# Side-chain changes at a nanobody interface with a DjlA N-terminal domain protein

The surface covered by the nanobody joined the target's N-terminal segment to helices and loops further along the chain, mixing hydrophobic side chains with polar and charged ones. The target was a co-chaperone DjlA N-terminal domain-containing protein from Maribacter.

Target sequence: MEFNLAEKLAIVKMIYSMVYADGVVHKGEINEVSKLMNVIDFDSNHIQFAQNIEKQQSVAILQEMTQEKKIALTRILEDIAKADGFVHEKETELLNSLYTALEV

Starting nanobody: EVQLQASGGGLVQPGGSLRLSCAASGIVSRISNMSWYRQAPGKQREVVATITRGGIAIYQDSVEGRFTISRDMAKNTVYLQMNSLKPEDTAVYFCNAATRGDITLNYWGQGTQVTVSS

This is the structural model for those sequences.
């Protein structure tokens, strides 16, 4: 399973939006972002490029993915959250919104 | 198989404009997004702009407001309108097409030189 550039940018935008949603960044969330970037093979030089997407645009990009890519994304996010041994409310809200928006 | 033919580069003065074109041929129905990258001498290739099949355009900070990416789906062609060019925009510009599907394939055009002389 390999995400293309636009898909990777949209994924990173979504996770950064979640991390900064309440103005408080936890150390565990920084680690989760780093793990996500490694899993999807994201070029760290493109972090600012991802920030230039609006949140609604990121959702639209992800909705264009195949169903298998949509399921794979939610699985990756679930595995990262479980590996940290704690699931924050923000992570649960992100996953639920993705289930709804991606129809998975 | 997707083939990309890039054109439109050249020499311009600072503040000038150029329009790059990249025509896609082959199995174009599989293309998800198209992008422009550039590579200046001695530097790594960097993404400049990308446009999705749905028309969402994303720009690098250094070009936002000056460059416009657009796509003609009927001609399977992507354009990069470059306005207010600066010497730091000097590079070889490459177009890229990425496929949709579970496995992403990337296709690259030949580079086209853009030179902005001071």
């Amino acid at each position: 399973m390999e995400f293309n550039l636009a898909e990777k940018l949209a994924i990173v935008k979504m996770i950064y939006s979640m991390v900064y949603a309440d103005g408080v960044v936890h150390k565990g969330e920084i680690n989760e972002v780093s793990k996500l970037m490694n899993v999807i093979d994201f070029d760290s030089n493109h972090i600012q490029f991802a920030q230039n997407i609006e949140k609604q645009q990121s959702v639209a990009i992800l909705q264009e993915m195949t169903q298998e890519k949509k399921i794979a994304l939610t699985r990756i996010l679930e595995d990262i959250a479980k590996a940290d041994g704690f699931v924050h409310e923000k992570e649960t809200e992100l996953l639920n919104s993705l289930y709804t928006a991606l129809e998975v | 198989e997707v083939q990309l033919q890039a054109s439109g580069g050249g020499l311009v003065q600072p503040g000038g404009s150029l329009r790059l074109s990249c025509a896609a041929s082959g199995i174009v129905s599989r293309i998800s997004n198209m992008s422009w990258y550039r590579q200046a001498p001695g530097k790594q290739r960097e993404v400049v702009a990308t446009i999705t099949r749905g028309g969402i355009a994303i720009y690098q900070d250094s070009v936002e407001g000056r460059f416009t990416i657009s796509r003609d789906m009927a001609k399977n062609t992507v354009y990069l309108q470059m306005n207010s060019l600066k010497p730091e925009d000097t590079a070889v510009y490459f177009c890229n097409a990425a496929t949709r599907g579970d496995i992403t394939l990337n296709y690259w055009g030949q580079g086209t030189q853009v030179t902005v002389s001071s």

Numbering is sequential along each chain and follows no antibody scheme. The binder's CDR2 and nearby framework lay against target F49, I53, Q57 and I61, while CDR1 met N4 and A6, and CDR3 ran beside M1, E2, N4 and K69. All structures and binding outcomes were computed predictions, not measurements. Each variant was compared with the baseline, the best design up to that point.

## S32→N and D102→L

Binder S32 hydrogen-bonded to target N4. Binder D102 bonded to T66, paired backbones with E2, and rested against M1 and the like-charged E68. Judged against the baseline, S32→N with D102→L conferred essentially no change in predicted binding, and neither was kept. Leucine preserved the packing and backbone pairing, but the bonds to N4 and T66 disappeared. Relief of charge repulsion may have offset these losses.

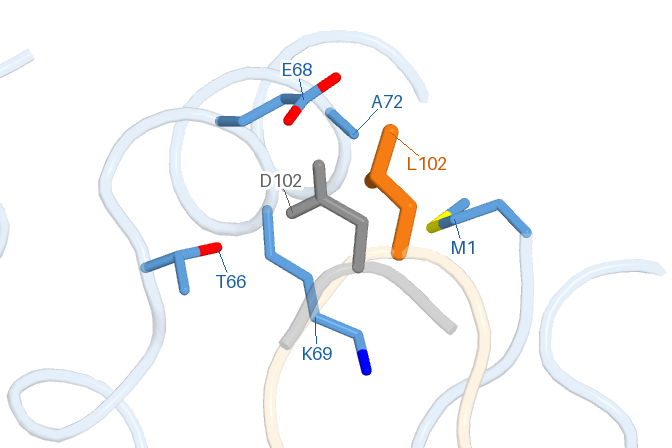
Binder D102→L near target M1, T66 and E68, with the old side chain gray, the new one orange and target residues blue. Here and below, any dashes link polar atoms that lie close in one sampled model; some don't hold up in repeat predictions, and the text doesn't count them.

## I56→Y and T104→V

Binder I56 lay against target Q57 and I61, while binder T104 hydrogen-bonded to K69 and the backbone of E2 and N4. With I56→Y and T104→V, predicted binding improved, and the pair entered the baseline. Tyrosine retained Q57 and bonded to the target's E54 backbone. Valine gave up threonine's hydroxyl but fitted against E2, F3 and N4. Either the new bond or the added nonpolar contact could have been responsible.

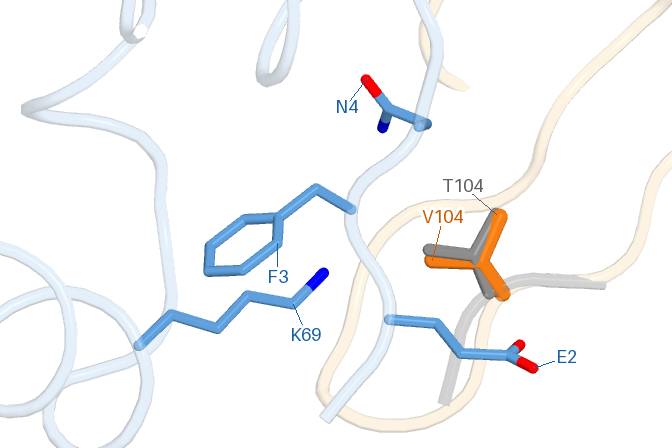
Binder T104→V beside target E2, F3, N4 and K69.

## Y59→L and R100→H

Binder Y59 bonded through its backbone to target N52, and binder R100 only grazed N4. Upon Y59→L and R100→H, the complex was predicted to form about as readily, so the baseline stood. Leucine kept the backbone bond and histidine made only glancing contacts, suggesting that neither original side chain contributed much.

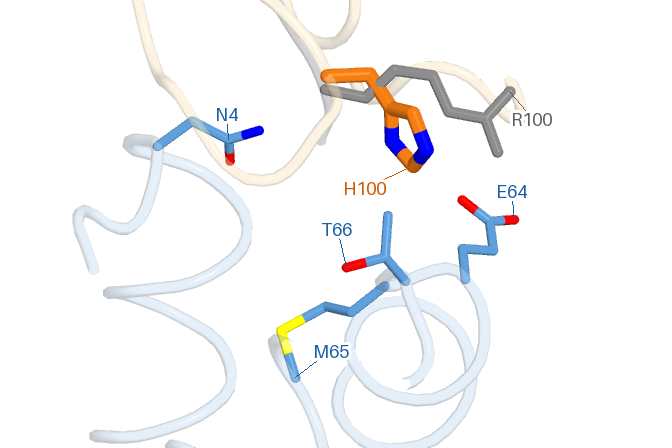
Binder R100→H with target N4, E64, M65 and T66.

## Y56→E and V104→A

Binder Y56 contacted target E54 and Q57, and binder V104 covered E2 through N4. Versus the baseline, the variant carrying Y56→E and V104→A was predicted to be a far weaker binder and was dropped. It could not be placed reliably on the target. Lost packing surface and an added negative charge near target E54 were plausible causes.

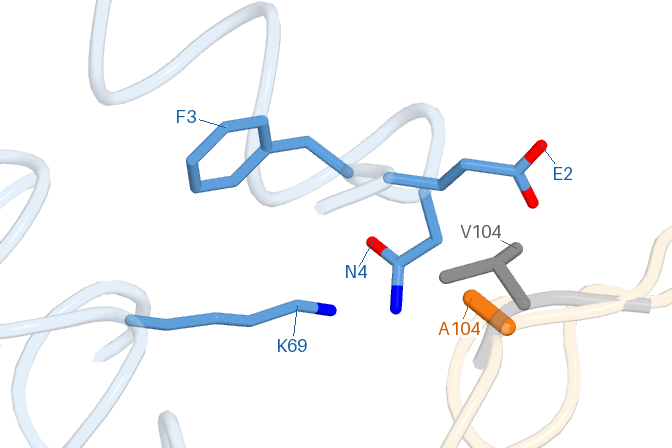
Binder V104→A, overlaid on the baseline pose, near target E2, F3 and N4.

## S32→I and S35→A

Binder S32 and S35 lightly brushed target N4 and L5, respectively. For S32→I with S35→A, the predicted outcome was a large loss of affinity, and both were discarded. No dependable binding geometry emerged. Isoleucine may have crowded the target's N-terminal region, or the hydroxyl of S35 may have supported the nanobody's own structure.

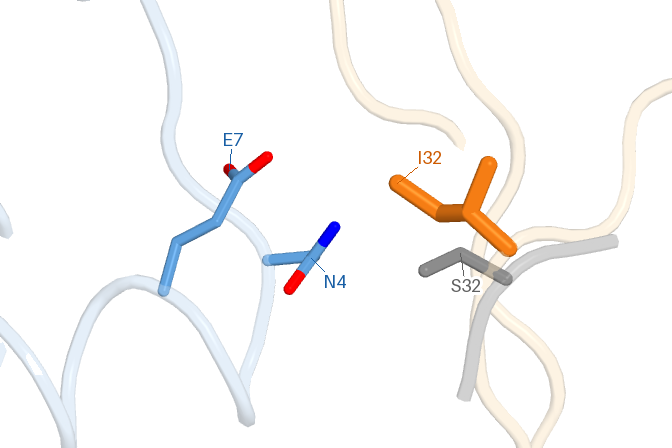
Binder S32→I next to target N4 and E7.

## N33→K and G101→R

Binder N33 rested on target A6, and the backbone of binder G101 bonded to K69. Together, N33→K and G101→R were expected to strongly disfavor complex formation, and the baseline was retained. The new contacts were uncertain, but two long cationic side chains may have been hard to accommodate, particularly beside the target's positive K69.

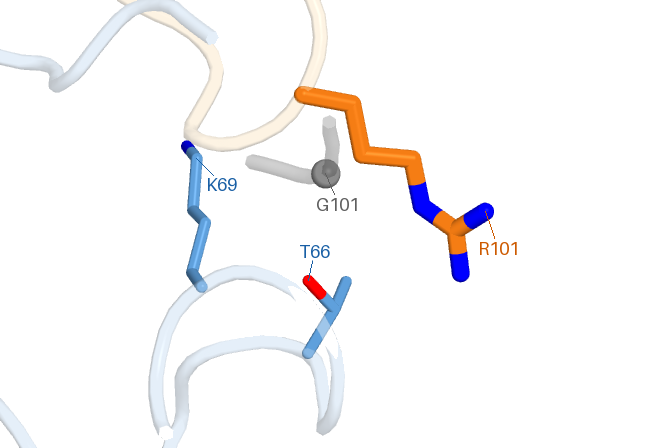
Binder G101→R, overlaid on the baseline pose, near target T66 and K69.

## T52→Y and V104→E

Binder T52 touched target I61, while binder V104 lay along E2, F3 and N4. Relative to the baseline, T52→Y with V104→E conferred greatly diminished predicted binding and was set aside. The model gave no trustworthy arrangement. Tyrosine could have been too large for its site, and glutamate could have been repelled by target E2.

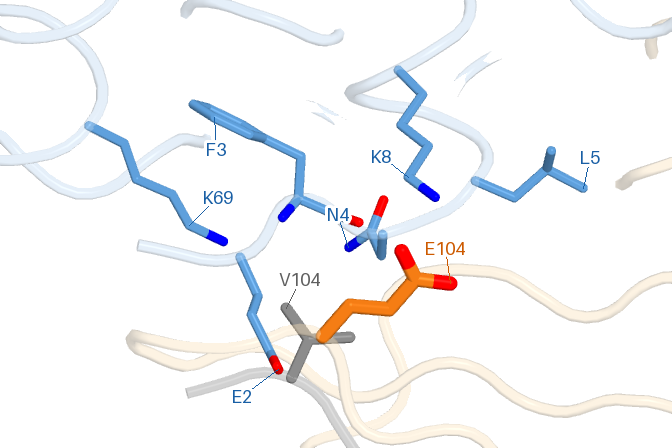
Binder V104→E, overlaid on the baseline pose, among target E2, F3, N4 and K69.

## T50→Q and I58→V

Binder T50 and I58 shared target F49, with the former also touching L5 and the latter I53. When it came to T50→Q and I58→V, predicted binding became much worse, and neither was adopted. With the bound position unresolved, one possible reading was that a longer polar residue and a shorter aliphatic one matched this hydrophobic patch poorly.

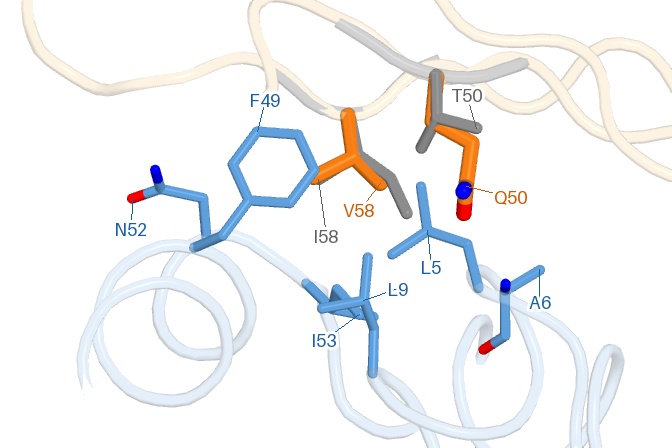
Binder T50→Q and I58→V, overlaid on the baseline pose, by target L5, F49 and I53.

## Y59→F and G101→S

Binder Y59 and G101 made backbone hydrogen bonds to target N52 and K69, respectively. Upon Y59→F and G101→S, the modelled complex formed less readily, leaving the baseline in place. Both bonds survived and binder N33 gained one to target N4, so the contacts did not explain the decline. Glycine's backbone freedom may have mattered to CDR3.

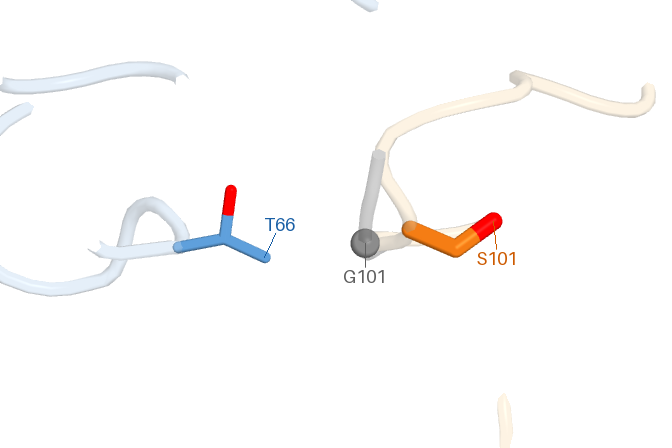
Binder G101→S beside target T66.

## Y56→I and L105→V

Binder Y56 touched target Q57 and bonded to the E54 backbone, whereas binder L105 had no persistent target contact. The variant with Y56→I and L105→V was predicted to be the stronger binder and became the baseline. The restored isoleucine spanned target Q57, A60 and I61. Binder S32 and N33 gained bonds to N4, and binder T52 to E64, while binder D102 lost its hold on T66.

An aliphatic side chain seemed to suit this helical face, although V105 could have acted indirectly. The result also suggested, without proving it, that the earlier gain had come from T104→V.

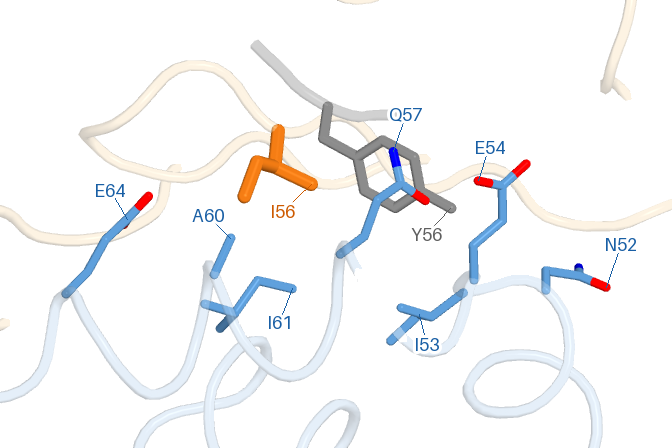
Binder Y56→I with target E54, Q57, A60 and I61.

## S32→G and D102→G

Binder S32 bonded to target N4, and binder D102 touched M1 while pairing backbones with E2. The prediction for S32→G with D102→G was a gain of affinity, and both were carried forward. G32 merely skimmed N4, and G102 kept only the backbone pairing, so added contacts could not account for it. Glycine may have eased the fit of either loop, and removing a negative charge near target E68 may have helped, although the earlier variant containing L102 had shown no net benefit.

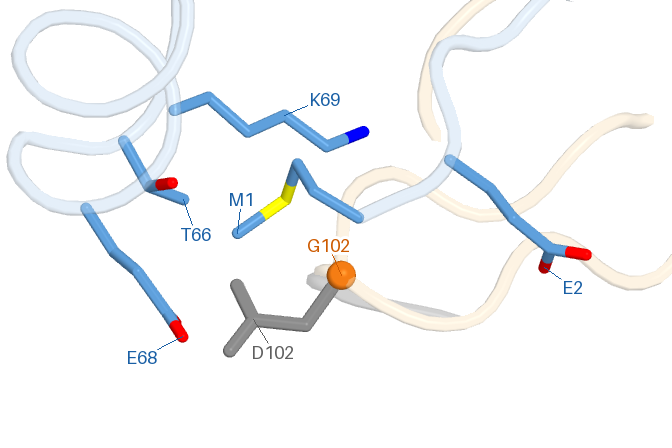
Binder D102→G near target M1, E2, T66 and E68.

## G32→L and I56→V

Binder G32 scarcely reached target N4, while binder I56 covered Q57, A60 and I61. In the prediction, G32→L with I56→V heavily disfavored complex formation, and the pair was rejected. Valine lost A60, and leucine made only faint contacts with target N4, E7 and E64. Reduced packing may have contributed, as may hydrophobic bulk at position 32, a feature shared with the S32→I variant.

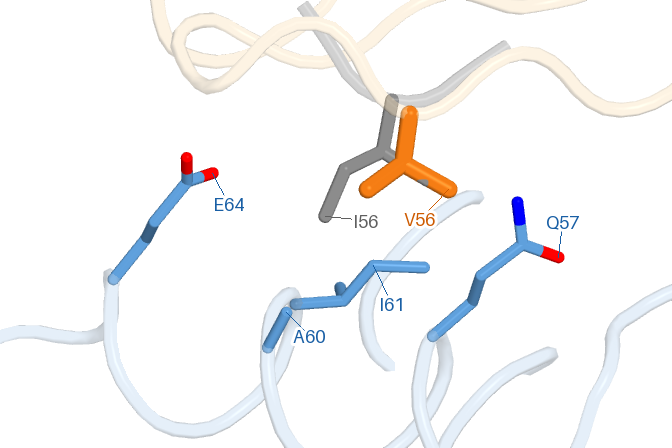
Binder I56→V facing target Q57, A60, I61 and E64.

## N33→S and I56→L

Binder N33 sat against target A6, and binder I56 against Q57, A60 and I61. Judged against the baseline, N33→S with I56→L diminished computed binding and was not retained. Serine only brushed N4 and A6, and leucine held A60 and I61 but lost Q57. A looser fit at either site may have outweighed a new contact between binder A98 and target N4.

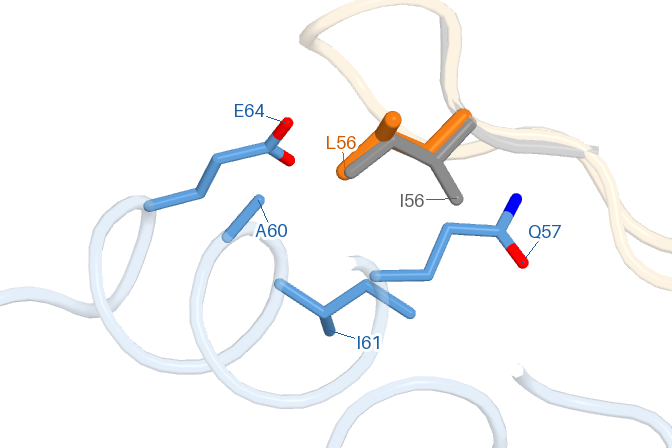
Binder I56→L alongside target Q57, A60, I61 and E64.

## N33→D and A98→G

Binder N33 contacted target A6, and binder A98 made marginal contact with N4. With N33→D and A98→G, predicted binding stayed about where it was, and the baseline was unchanged. Aspartate lay against N4 and A6 and bonded to the backbone of L5 and A6, while glycine had no lasting contact. A carboxylate suits the exposed amides at the start of a helix, but the cost of desolvating it, or of losing alanine's methyl group, may have cancelled any benefit.

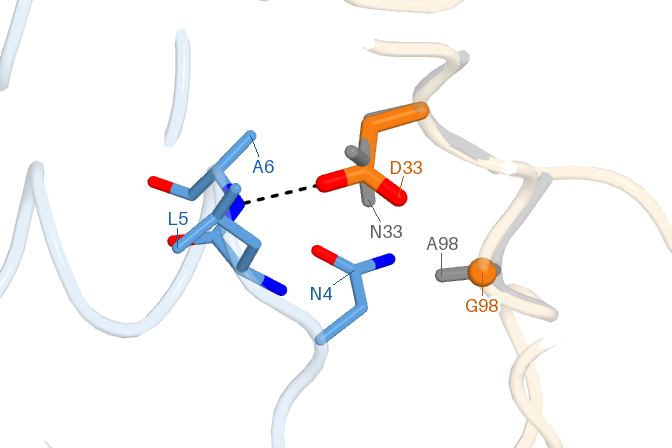
Binder N33→D and A98→G with target N4, L5 and A6.

## I56→A and I58→Y

Binder I56 covered target Q57, A60 and I61, and binder I58 nestled among L9, F49 and I53. Upon I56→A and I58→Y, the complex was predicted to form far less readily, so both isoleucines stayed. No reliable structure was obtained. Alanine probably offered too little surface, and tyrosine may have overfilled its site.

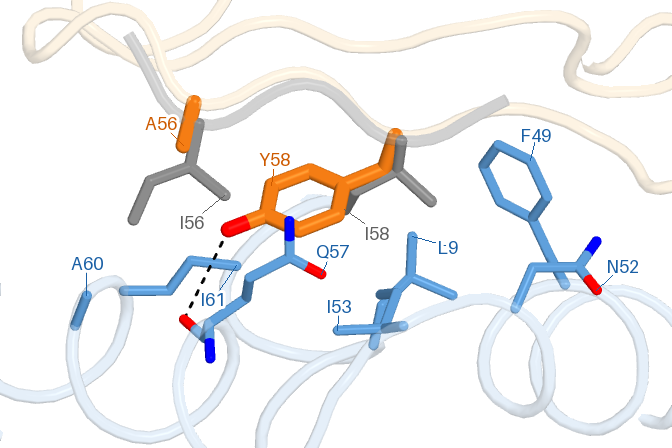
Binder I56→A and I58→Y, overlaid on the baseline pose, by target L9, F49, I53, Q57 and I61.

## G54→K and V104→H

Binder G54 bonded through its backbone to target E64. Binder V104 did likewise to E2 and packed along E2, F3 and N4. Versus the baseline, the variant with G54→K and V104→H was expected to bind more weakly and was not kept. Lysine preserved its backbone bond and leaned on E64, but histidine lost F3 and the E2 bond, and binder T50 parted from target F49. These losses plausibly outweighed any charge attraction to E64.

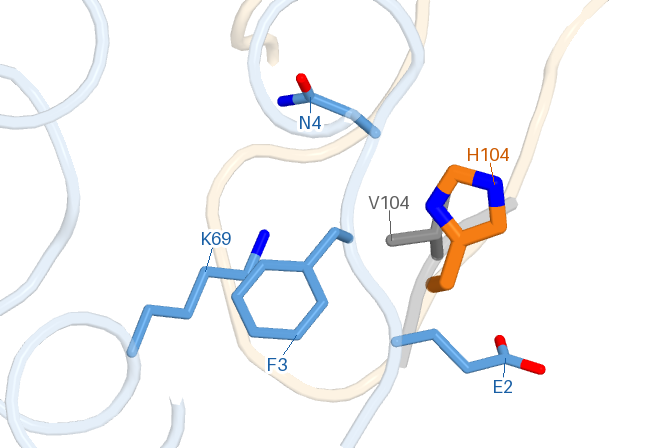
Binder V104→H beside target E2, F3, N4 and K69.

## T52→K and V104→I

Binder T52 touched target I61 and bonded to E64, while binder V104 lay along E2 through N4. For T52→K with V104→I, the computed outcome was a large loss of affinity, and the baseline held. The bound arrangement was too uncertain to interpret in detail. Both changes enlarged residues that already touched the target, so crowding at either was possible.

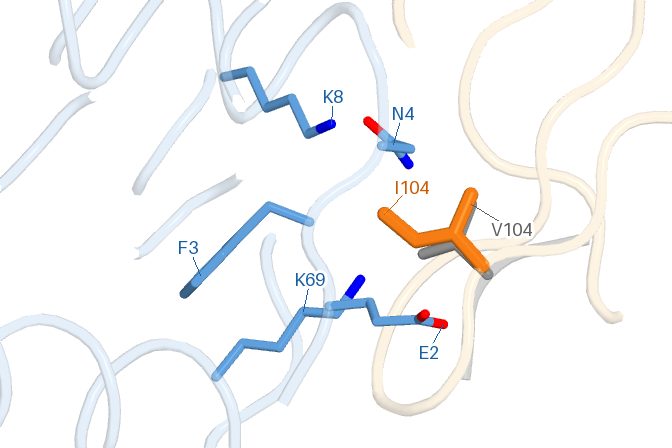
Binder V104→I, overlaid on the baseline pose, near target E2, F3, N4 and K8.

## The design with S32→G, D102→G, T104→V and L105→V

The best design overall carried these four changes, with position 56 returned to isoleucine. It was predicted to bind far better than the starting nanobody, and its interface was modelled with confidence.

Final nanobody: EVQLQASGGGLVQPGGSLRLSCAASGIVSRIGNMSWYRQAPGKQREVVATITRGGIAIYQDSVEGRFTISRDMAKNTVYLQMNSLKPEDTAVYFCNAATRGGIVVNYWGQGTQVTVSS

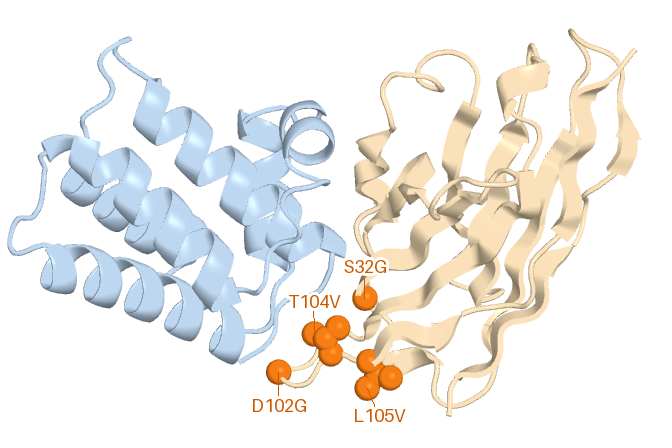
The final complex, with the target pale blue, the binder pale orange and side chains that differ from the start as orange spheres.

Because changes came in pairs, preferences at single positions remained inferences. The predictions favored aliphatic packing from CDR2, with binder I56 on target Q57, A60 and I61, and binder I58 on L9, F49 and I53. Compact threonines completed this patch, binder T50 meeting F49 and binder T52 linking I61 and E64. In CDR3 they favored valine at 104, against target E2, F3 and N4.

Much of the polar interface used the binder's backbone: G54 to target E64, Y59 to N52, T99 to N4, R100 and G101 to K69, and G102 and V104 to E2. The predictions favored glycine at binder positions 32, 101 and 102, and accepted asparagine or aspartate at 33, against target A6. They disfavored variants with bulky hydrophobic residues at 32, long or large residues at 33, 50, 52 or 101, shortened or acidic residues at 56, or replacements for I58 and V104. Overall, the modelled target preferred closely fitted, modestly sized side chains and backbone hydrogen bonds to added bulk or charge.